The target was small ribosomal subunit protein bS6 from Bacillota.

Target sequence: MKYEMLYLIDSSIAEDAREALIAKFEGLVASLGGKVLSTDKWGVKKLAYPIDYKSDAFYVLMTFEADGSSIKELDRVCGITDGVLRRMITKAN

Starting nanobody, numbered sequentially rather than by an antibody scheme: QLQLVESGGGLVQAGGSMRLSCAASRNTFAYIVGWHRQAPGKQRELVAKIAGWAAEYADSVKGRFTISRDNTKNTVYLQMNSLKVEDTAVYYCAAKRYSASERYWGQGTQVTVSS

Here is the predicted structure of the unmutated complex.
């Protein structure tokens, strides 16, 4: 089944740390038996309202295939990862 | 195919308020969704856009217009306050993927602000 995860990375962390987070989530999808289809870095965007007292964040959209049973674990890991401000996983049809 | 349907347009007096709705045929959280407008004899212009938790506005509407989303209804709104005669236009909802060059467009809704 095809999914999309949109997530926000703290724009204040170094580029190398940001790339490591992106690679971590791509690797997690693979380790859960899924397949990453694309990762689109939207870049730094101004937030509609402050999140954790920040006014902007680095947006990443990961599109992937996975079993529905894997989504809870991906969401959990993303939610406890330092430097990730928000995430949301939706079906991509 | 993504379908977009605008509603909420009509006639309003200057200084008034109006809310436009853009109902989508599917979840658009991962899309860039925008309101554009076209006044007679003018080019279509971006008014506001929303993507995930981010929003951007044209300078001409900052402080007066607010774009928002109801995730449960697949609907994006444009709240328009302190309306001016120059806000008169057909307002279009549009959506695109970040990497796409083309947009899906709604049919438009007329907003007319009378003095």
């Amino acid at each position: 089944m095809k999914y999309e995860m949109l997530y926000l990375i703290d724009s204040s962390i170094a580029e190398d740390a940001r790339e490591a987070l992106i690679a971590k989530f791509e690797g997690l999808v693979a380790s859960l038996g899924g397949k990453v289809l694309s990762t689109d870095k939207w870049g730094v965007k101004k937030l509609a309202y402050p999140i954790d007292y920040k006014s902007d964040a680095f947006y990443v959209l990961m599109t992937f295939e996975a079993d529905g049973s894997s989504i809870k674990e991906l969401d959990r890991v993303c939610g406890i990862t330092d430097g990730v401000l928000r995430r949301m996983i939706t079906k991509a049809n | 195919q993504l379908q977009l349907v605008e509603s909420g347009g009509g006639l309003v007096q200057a200084g008034g308020s109006m809310r436009l709705s853009c109902a989508a045929s599917r979840n658009t959280f991962a899309y860039i969704v925008g309101w554009h407008r076209q006044a007679p004899g003018k080019q279509r212009e971006l008014v506001a856009k929303i993507a995930g938790w981010a929003a951007e506005y044209a300078d001409s509407v900052k402080g007066r217009f607010t774009i928002s989303r109801d995730n449960t209804k697949n609907t994006v709104y444009l709240q328009m306050n302190s309306l001016k005669v120059e806000d008169t236009a057909v307002y279009y909802c549009a959506a695109k993927r970040y990497s796409a060059s083309e947009r899906y467009w709604g049919q438009g809704t007329q907003v007319t602000v009378s003095s």

Nothing was measured at the bench: every structure and every effect below came from a computational prediction.

## Mutant 1: A30S+R97K

In the starting binder, A30 in CDR1 rested against target L61, and R97 in CDR3 formed a salt bridge with target E4. Set against that first incumbent, A30S+R97K was judged about equivalent in predicted binding, and neither swap was kept.

S30 still touched target L61 and added a hydrogen bond to E4, while K97 preserved the salt bridge. Binder W53 lost its packing against target Y59. These modest swaps probably left the essential chemistry intact.

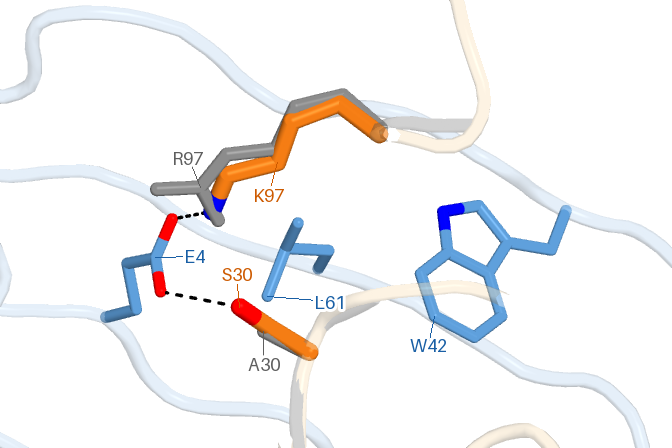
A30S+R97K is shown with old side chains in gray, new ones in orange, and target E4, W42 and L61 in blue. Dashes in these pictures mark polar contacts in a single prediction; the text follows the consensus of the predictions, so the two can differ.

## Mutant 2: R26L+F29D

In CDR1, R26 hydrogen-bonded to the backbone of target A92, and F29 lay against target L6 and M88. With R26L+F29D in the binder, predicted affinity fell sharply.

The mutant could not be placed reliably on the target. Putting a carboxylate against two hydrophobic side chains was a plausible cause, though its effect could not be separated from that of R26L.

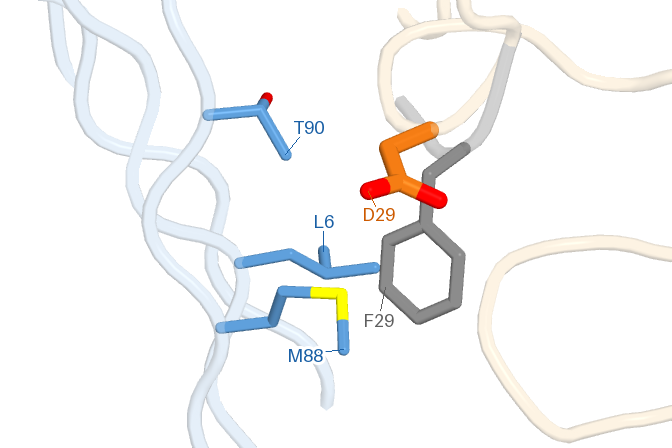
F29D is shown near target L6, M88 and T90, with the mutant laid onto the earlier design's pose.

## Mutant 3: N27H+A30L

Binder N27 in CDR1 only grazed target T90, while A30 touched target L61. N27H+A30L was predicted to strongly disfavor complex formation.

No trustworthy binding geometry emerged. Leucine may have been too bulky for a site that had accepted serine, but the histidine could also have been responsible.

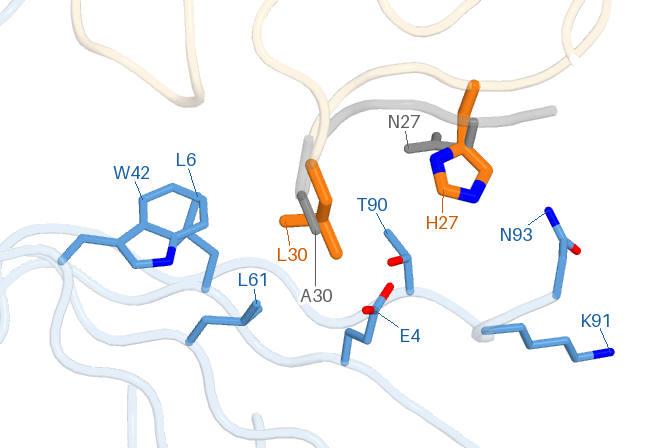
N27H+A30L is shown with target E4, L6, W42, L61 and T90.

## Mutant 4: F29V+W53F

Binder F29 contacted target L6 and M88. W53 in CDR2 nestled among target L6, L8, I51, Y59, R86, R87 and M88, and its backbone hydrogen-bonded to Y59 and the A48 backbone. The computed binding call for F29V+W53F was a loss.

The modelled complex was too uncertain to yield contacts. Both swaps shrank aromatic side chains on the same largely hydrophobic patch, so poorer coverage by either or both seemed likely.

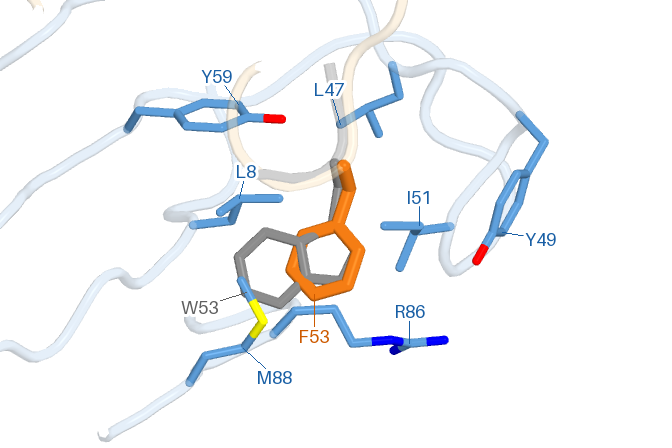
W53F is shown among target L8, I51, Y59, R86 and M88.

## Mutant 5: G52M

Binder G52 in CDR2 made only glancing contact with target L6 and Y59. Given G52M, the model expected diminished binding.

It settled on no dependable arrangement. There may have been little room for a side chain here, or the loop may have needed glycine's backbone freedom to position the neighboring W53.

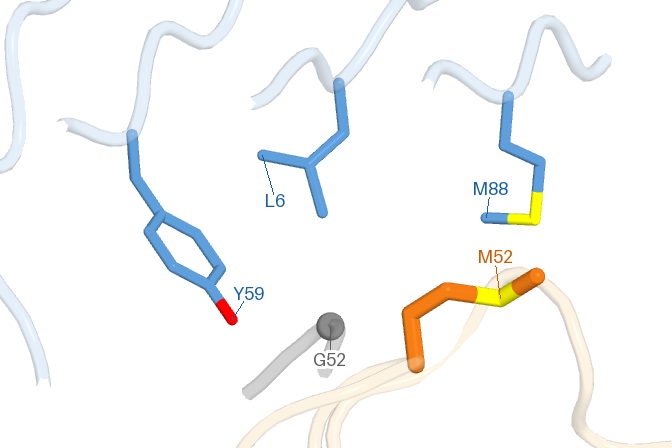
G52M is shown beside target L6, Y59 and M88.

## Mutant 6: N27L+Y98T

Binder N27 brushed target T90, and Y98 in CDR3 leaned on target W42 while hydrogen-bonding to its backbone. Compared with the incumbent, N27L+Y98T was judged far worse in predicted binding.

Its position on the target was unresolved. Threonine probably lacked the reach and surface to replace tyrosine, although a cost from N27L could not be excluded.

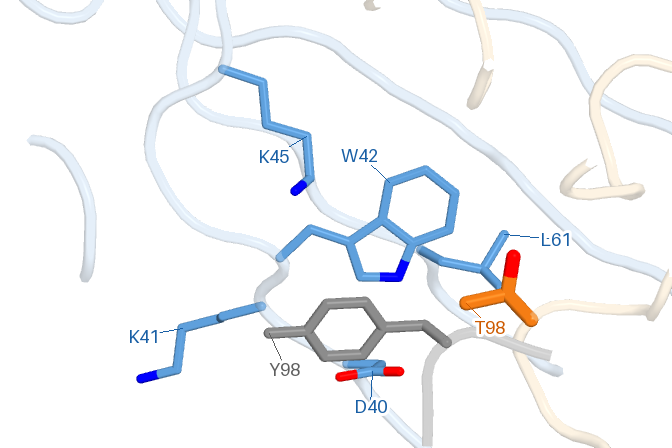
Y98T is shown with target D40, K41, W42, K45 and L61.

## Mutant 7: R97K

Binder R97, the salt-bridge partner of target E4, was now swapped alone. When R97K went in, predicted affinity held about level, and the starting design remained the incumbent.

K97 kept the bridge, and binder A30 picked up a contact with target E4. Either positive side chain apparently served this glutamate.

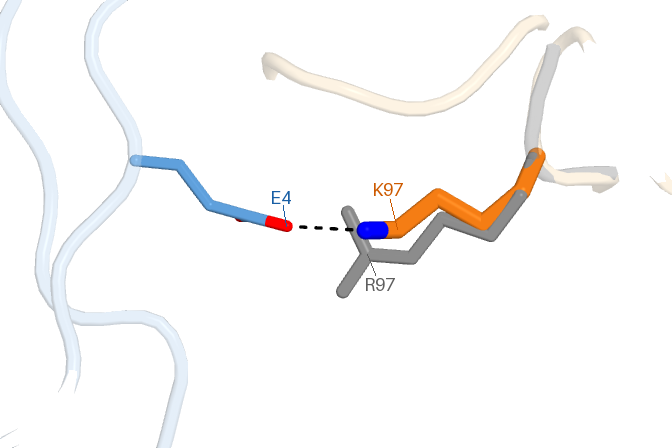
R97K is shown with target E4.

## Mutant 8: A30N+I32V

In CDR1, A30 sat against target L61, whereas I32 had no consistent contact with the target. A30N+I32V was predicted to favor complex formation, and this mutant became the incumbent.

N30 retained the contact with target L61 and hydrogen-bonded to E4 and T90. In CDR3, Y98 gained packing and a hydrogen bond with target K45, and S99 bonded to target D40. A short amide linking two polar target residues was a plausible reason, but V32 might have helped indirectly, and neither swap was tried alone.

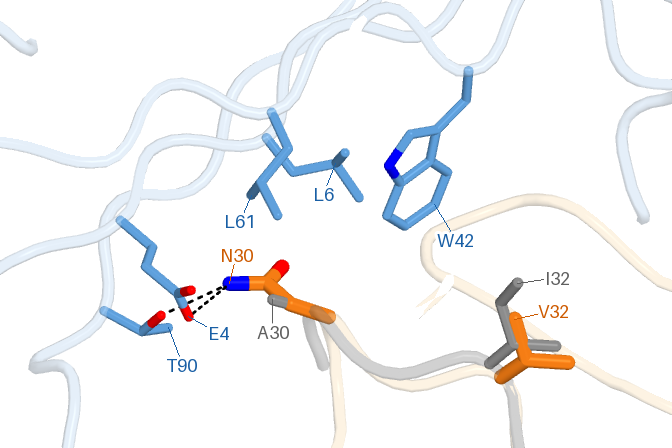
A30N+I32V is shown with target E4, L6, W42, L61 and T90.

## Mutant 9: A54S

Binder A54 in CDR2 touched target Y59 and hydrogen-bonded to it through its own backbone. The computed binding call for A54S was a large gain, and the swap joined A30N+I32V in the incumbent.

S54 kept both interactions and added hydrogen bonds to target Y59 and the K46 backbone, while binder A55 eased away from target A48. The hydroxyl probably satisfied nearby polar groups at very little cost in space.

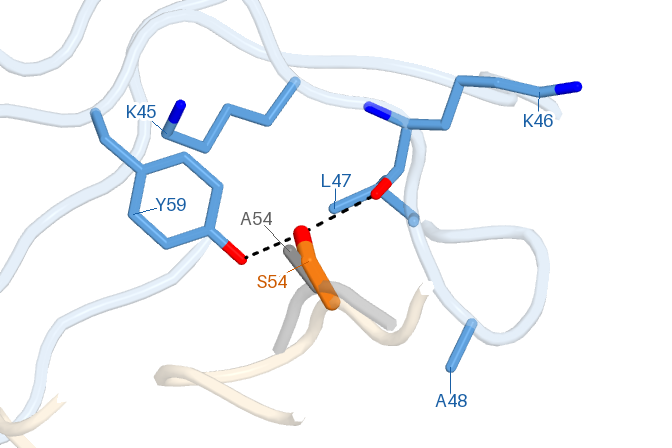
A54S is shown beside target K45, K46, L47, A48 and Y59.

## Mutant 10: Y98L

Binder Y98 now lay against target W42 and K45, hydrogen-bonding to K45 and the W42 backbone. Given Y98L, the model expected greatly diminished binding.

L98 touched target L6, W42 and L61 but made neither bond. Nearby contacts shifted: binder F29 left target L6, binder N30 traded packing at target L61 for T90, and binder S99 switched from target D40 to E4. Hydrophobic contact alone apparently could not replace tyrosine's polar anchoring.

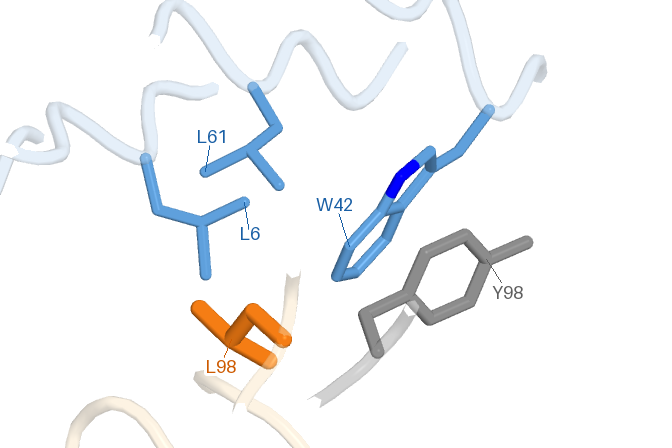
Y98L is shown with target L6, W42 and L61, with the old binder laid onto the new pose.

## Mutant 11: S54Q

Binder S54 touched target Y59 and hydrogen-bonded to both Y59 and the K46 backbone. Weighed against the incumbent, S54Q was predicted to bind far worse.

Q54 rested against target K46, but only its backbone bond to Y59 survived. Glutamine was probably too long to place its polar end where the hydroxyl had been.

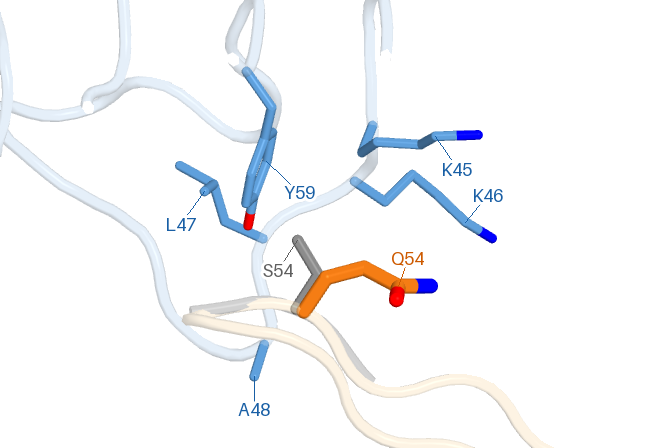
S54Q is shown with target K45, K46, L47, A48 and Y59.

## Mutant 12: Y98F

This swap removed only the hydroxyl from binder Y98, which packed and hydrogen-bonded with target W42 and K45. With Y98F in place, predicted affinity dropped steeply.

F98 lost both hydrogen bonds and settled against target L6, W42, L61 and M88. Binder F29 lost target L6, and binder N30 lost its E4 bond and L61 contact. New links from binder E56 to target K45 and from binder R97 to the target K91 backbone did not compensate. The hydroxyl seemed to hold the ring in place, since leucine and phenylalanine both drifted toward the same hydrophobic patch.

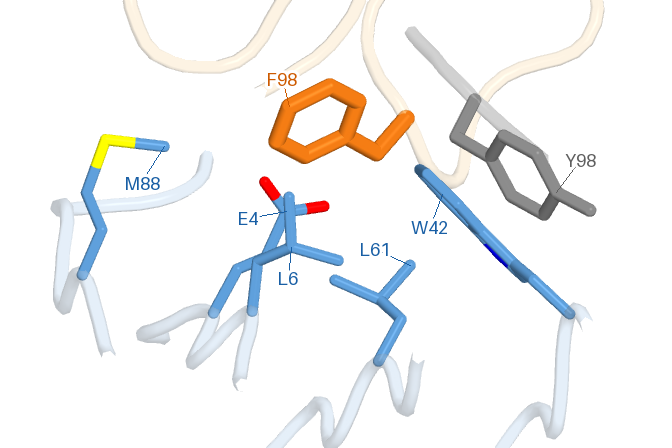
Y98F is shown with target E4, L6, W42, L61 and M88, with the old binder laid onto the new pose.

## Mutant 13: R26V+A55Y

In the incumbent, R26 in CDR1 just reached target N93, and A55 in CDR2 skimmed target K46 and A48. R26V+A55Y was predicted to disfavor complex formation.

V26 packed against target N93, and Y55 contacted target A48 and hydrogen-bonded to its backbone. These added contacts did not explain the loss.

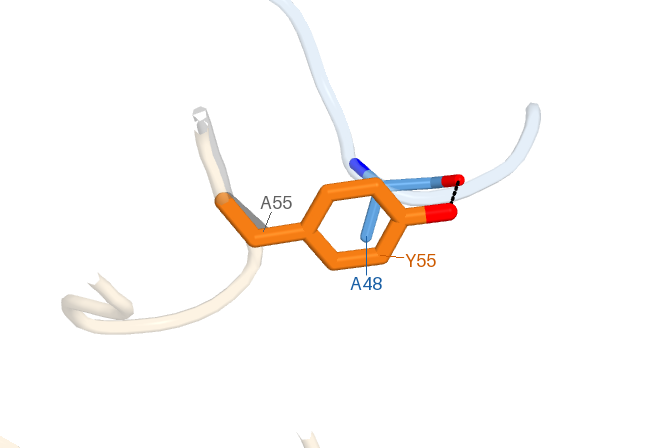
A55Y is shown beside target A48.

## Mutant 14: W53F+Y98L

Binder W53 filled the site around target L8, I51, Y59 and M88, while binder Y98 held target W42 and K45. The computed binding call for W53F+Y98L was a large loss.

No credible placement was found. Y98L had been very costly alone, so the share due to the smaller ring at position 53 remained unknown.

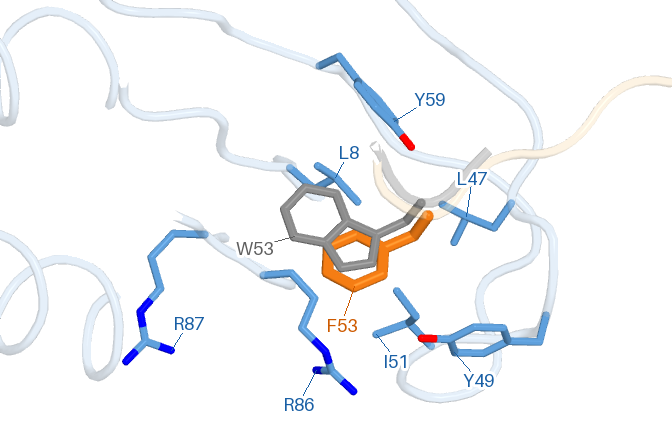
W53F is shown among target L8, I51, Y59, R86 and R87.

## Mutant 15: S54D

The side chain of binder S54 bridged target Y59 and the K46 backbone. Given S54D, the model expected much weaker binding.

Like glutamine, D54 touched target K46 and kept only the backbone bond to Y59. A carboxylate cannot donate a hydrogen bond as serine does, which probably mattered more than any attraction to the nearby target lysines.

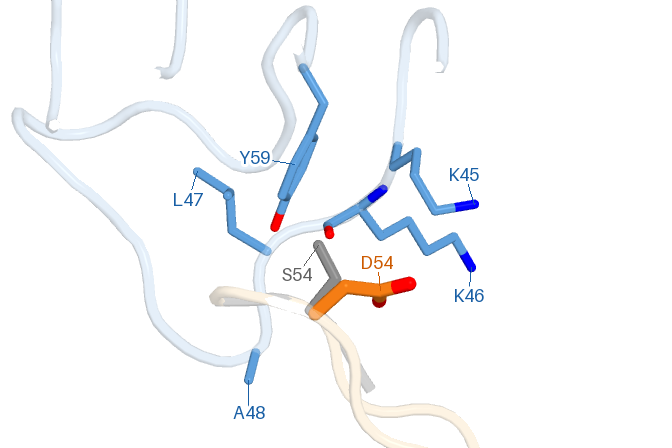
S54D is shown near target K45, K46, L47, A48 and Y59.

## Mutant 16: S54G

This swap deleted the side chain through which binder S54 bonded to target K46 and Y59. Against the incumbent, S54G was judged far worse in predicted binding.

The resulting geometry was too doubtful to interpret. The missing hydroxyl was the simplest explanation, perhaps compounded by a floppier CDR2.

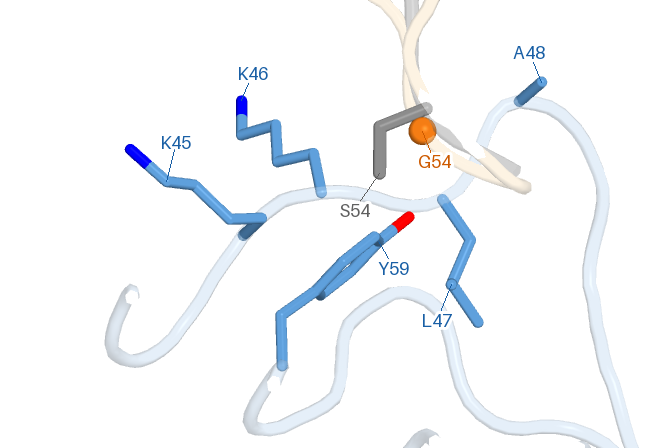
S54G is shown with target K45, K46, L47, A48 and Y59.

## Mutant 17: A51L

Binder A51 in CDR2 touched target W42. When A51L went into the binder, predicted affinity rose, and the swap was carried into the incumbent.

L51 reached both target W42 and K45, and its backbone hydrogen-bonded to Y59. Binder S54 stopped packing against target Y59 but kept its hydrogen bonds, and binder S99 lost its bond to target D40. Fuller coverage of the tryptophan ring and the lysine's aliphatic stem probably helped outweigh those losses.

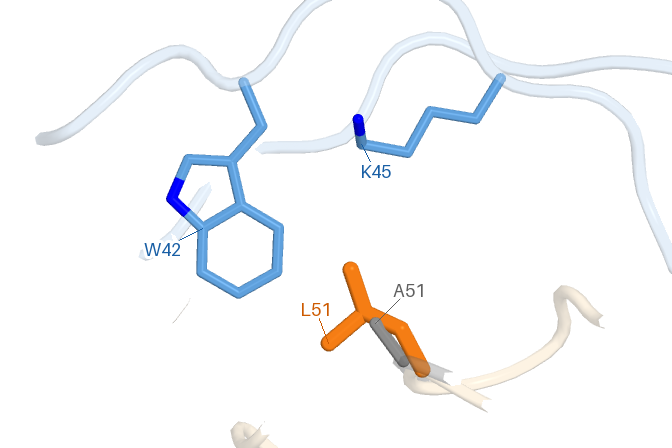
A51L is shown beside target W42 and K45.

## Mutant 18: S54R

Binder S54 still hydrogen-bonded to target Y59 and the K46 backbone. S54R was predicted to strongly disfavor complex formation, and the incumbent stood.

The model could not seat this mutant with any certainty. Arginine probably failed to reproduce serine's short-range bonds, and its charge may also have been unwelcome beside target K45 and K46.

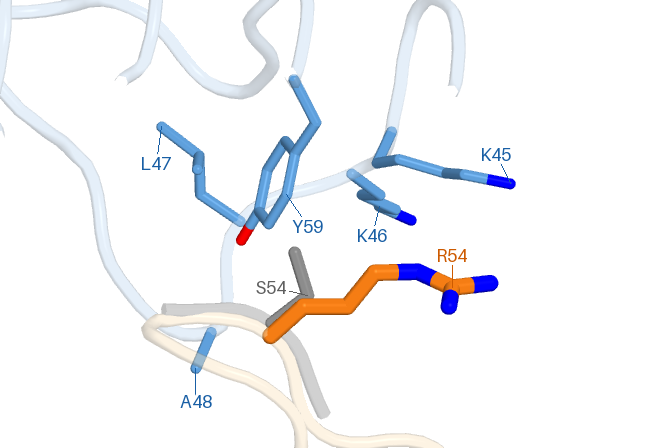
S54R is shown near target K45, K46, L47, A48 and Y59.

## The final design

The best design overall was mutant 17, carrying A30N+I32V+A51L+A54S. Its predicted binding was far better than that of the start, and its interface was modelled with confidence.

Final sequence: QLQLVESGGGLVQAGGSMRLSCAASRNTFNYVVGWHRQAPGKQRELVAKILGWSAEYADSVKGRFTISRDNTKNTVYLQMNSLKVEDTAVYYCAAKRYSASERYWGQGTQVTVSS

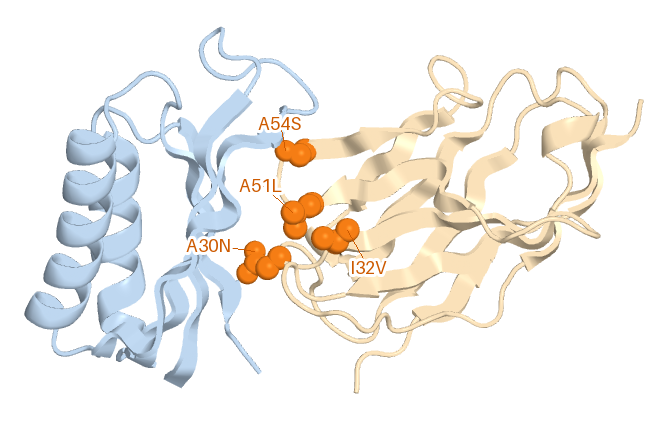
The whole final complex is shown with the target in pale blue, the binder in pale orange, and the side chains that differ from the start as orange spheres.

## What the target wanted

The predictions favored hydrophobic coverage of the target's strands, edged by precisely placed hydrogen bonds. The clearest preferences were two binder hydroxyls: serine at 54, for target Y59 and the K46 backbone, and tyrosine at 98, for target K45 and the W42 backbone. Every replacement of either was heavily penalized, even Y98F.

Binder F29 and W53 covered the patch around target L6 and M88, with W53 extending to L8, I51 and Y59. Large aromatics looked preferable at both positions, though each was only changed alongside another swap. At binder position 51, leucine was favored over alanine against target W42 and K45. Target E4 accepted either arginine or lysine at binder position 97, and asparagine at 30, introduced together with V32, linked target E4 and T90.

The predictions argued against methionine at binder G52 and, from paired swaps only, against a negative charge at 29 or a bulky hydrophobe at 30. Extra contacts did not guarantee a gain: the favored designs added them while preserving the aromatic core and the hydrogen bonds around it.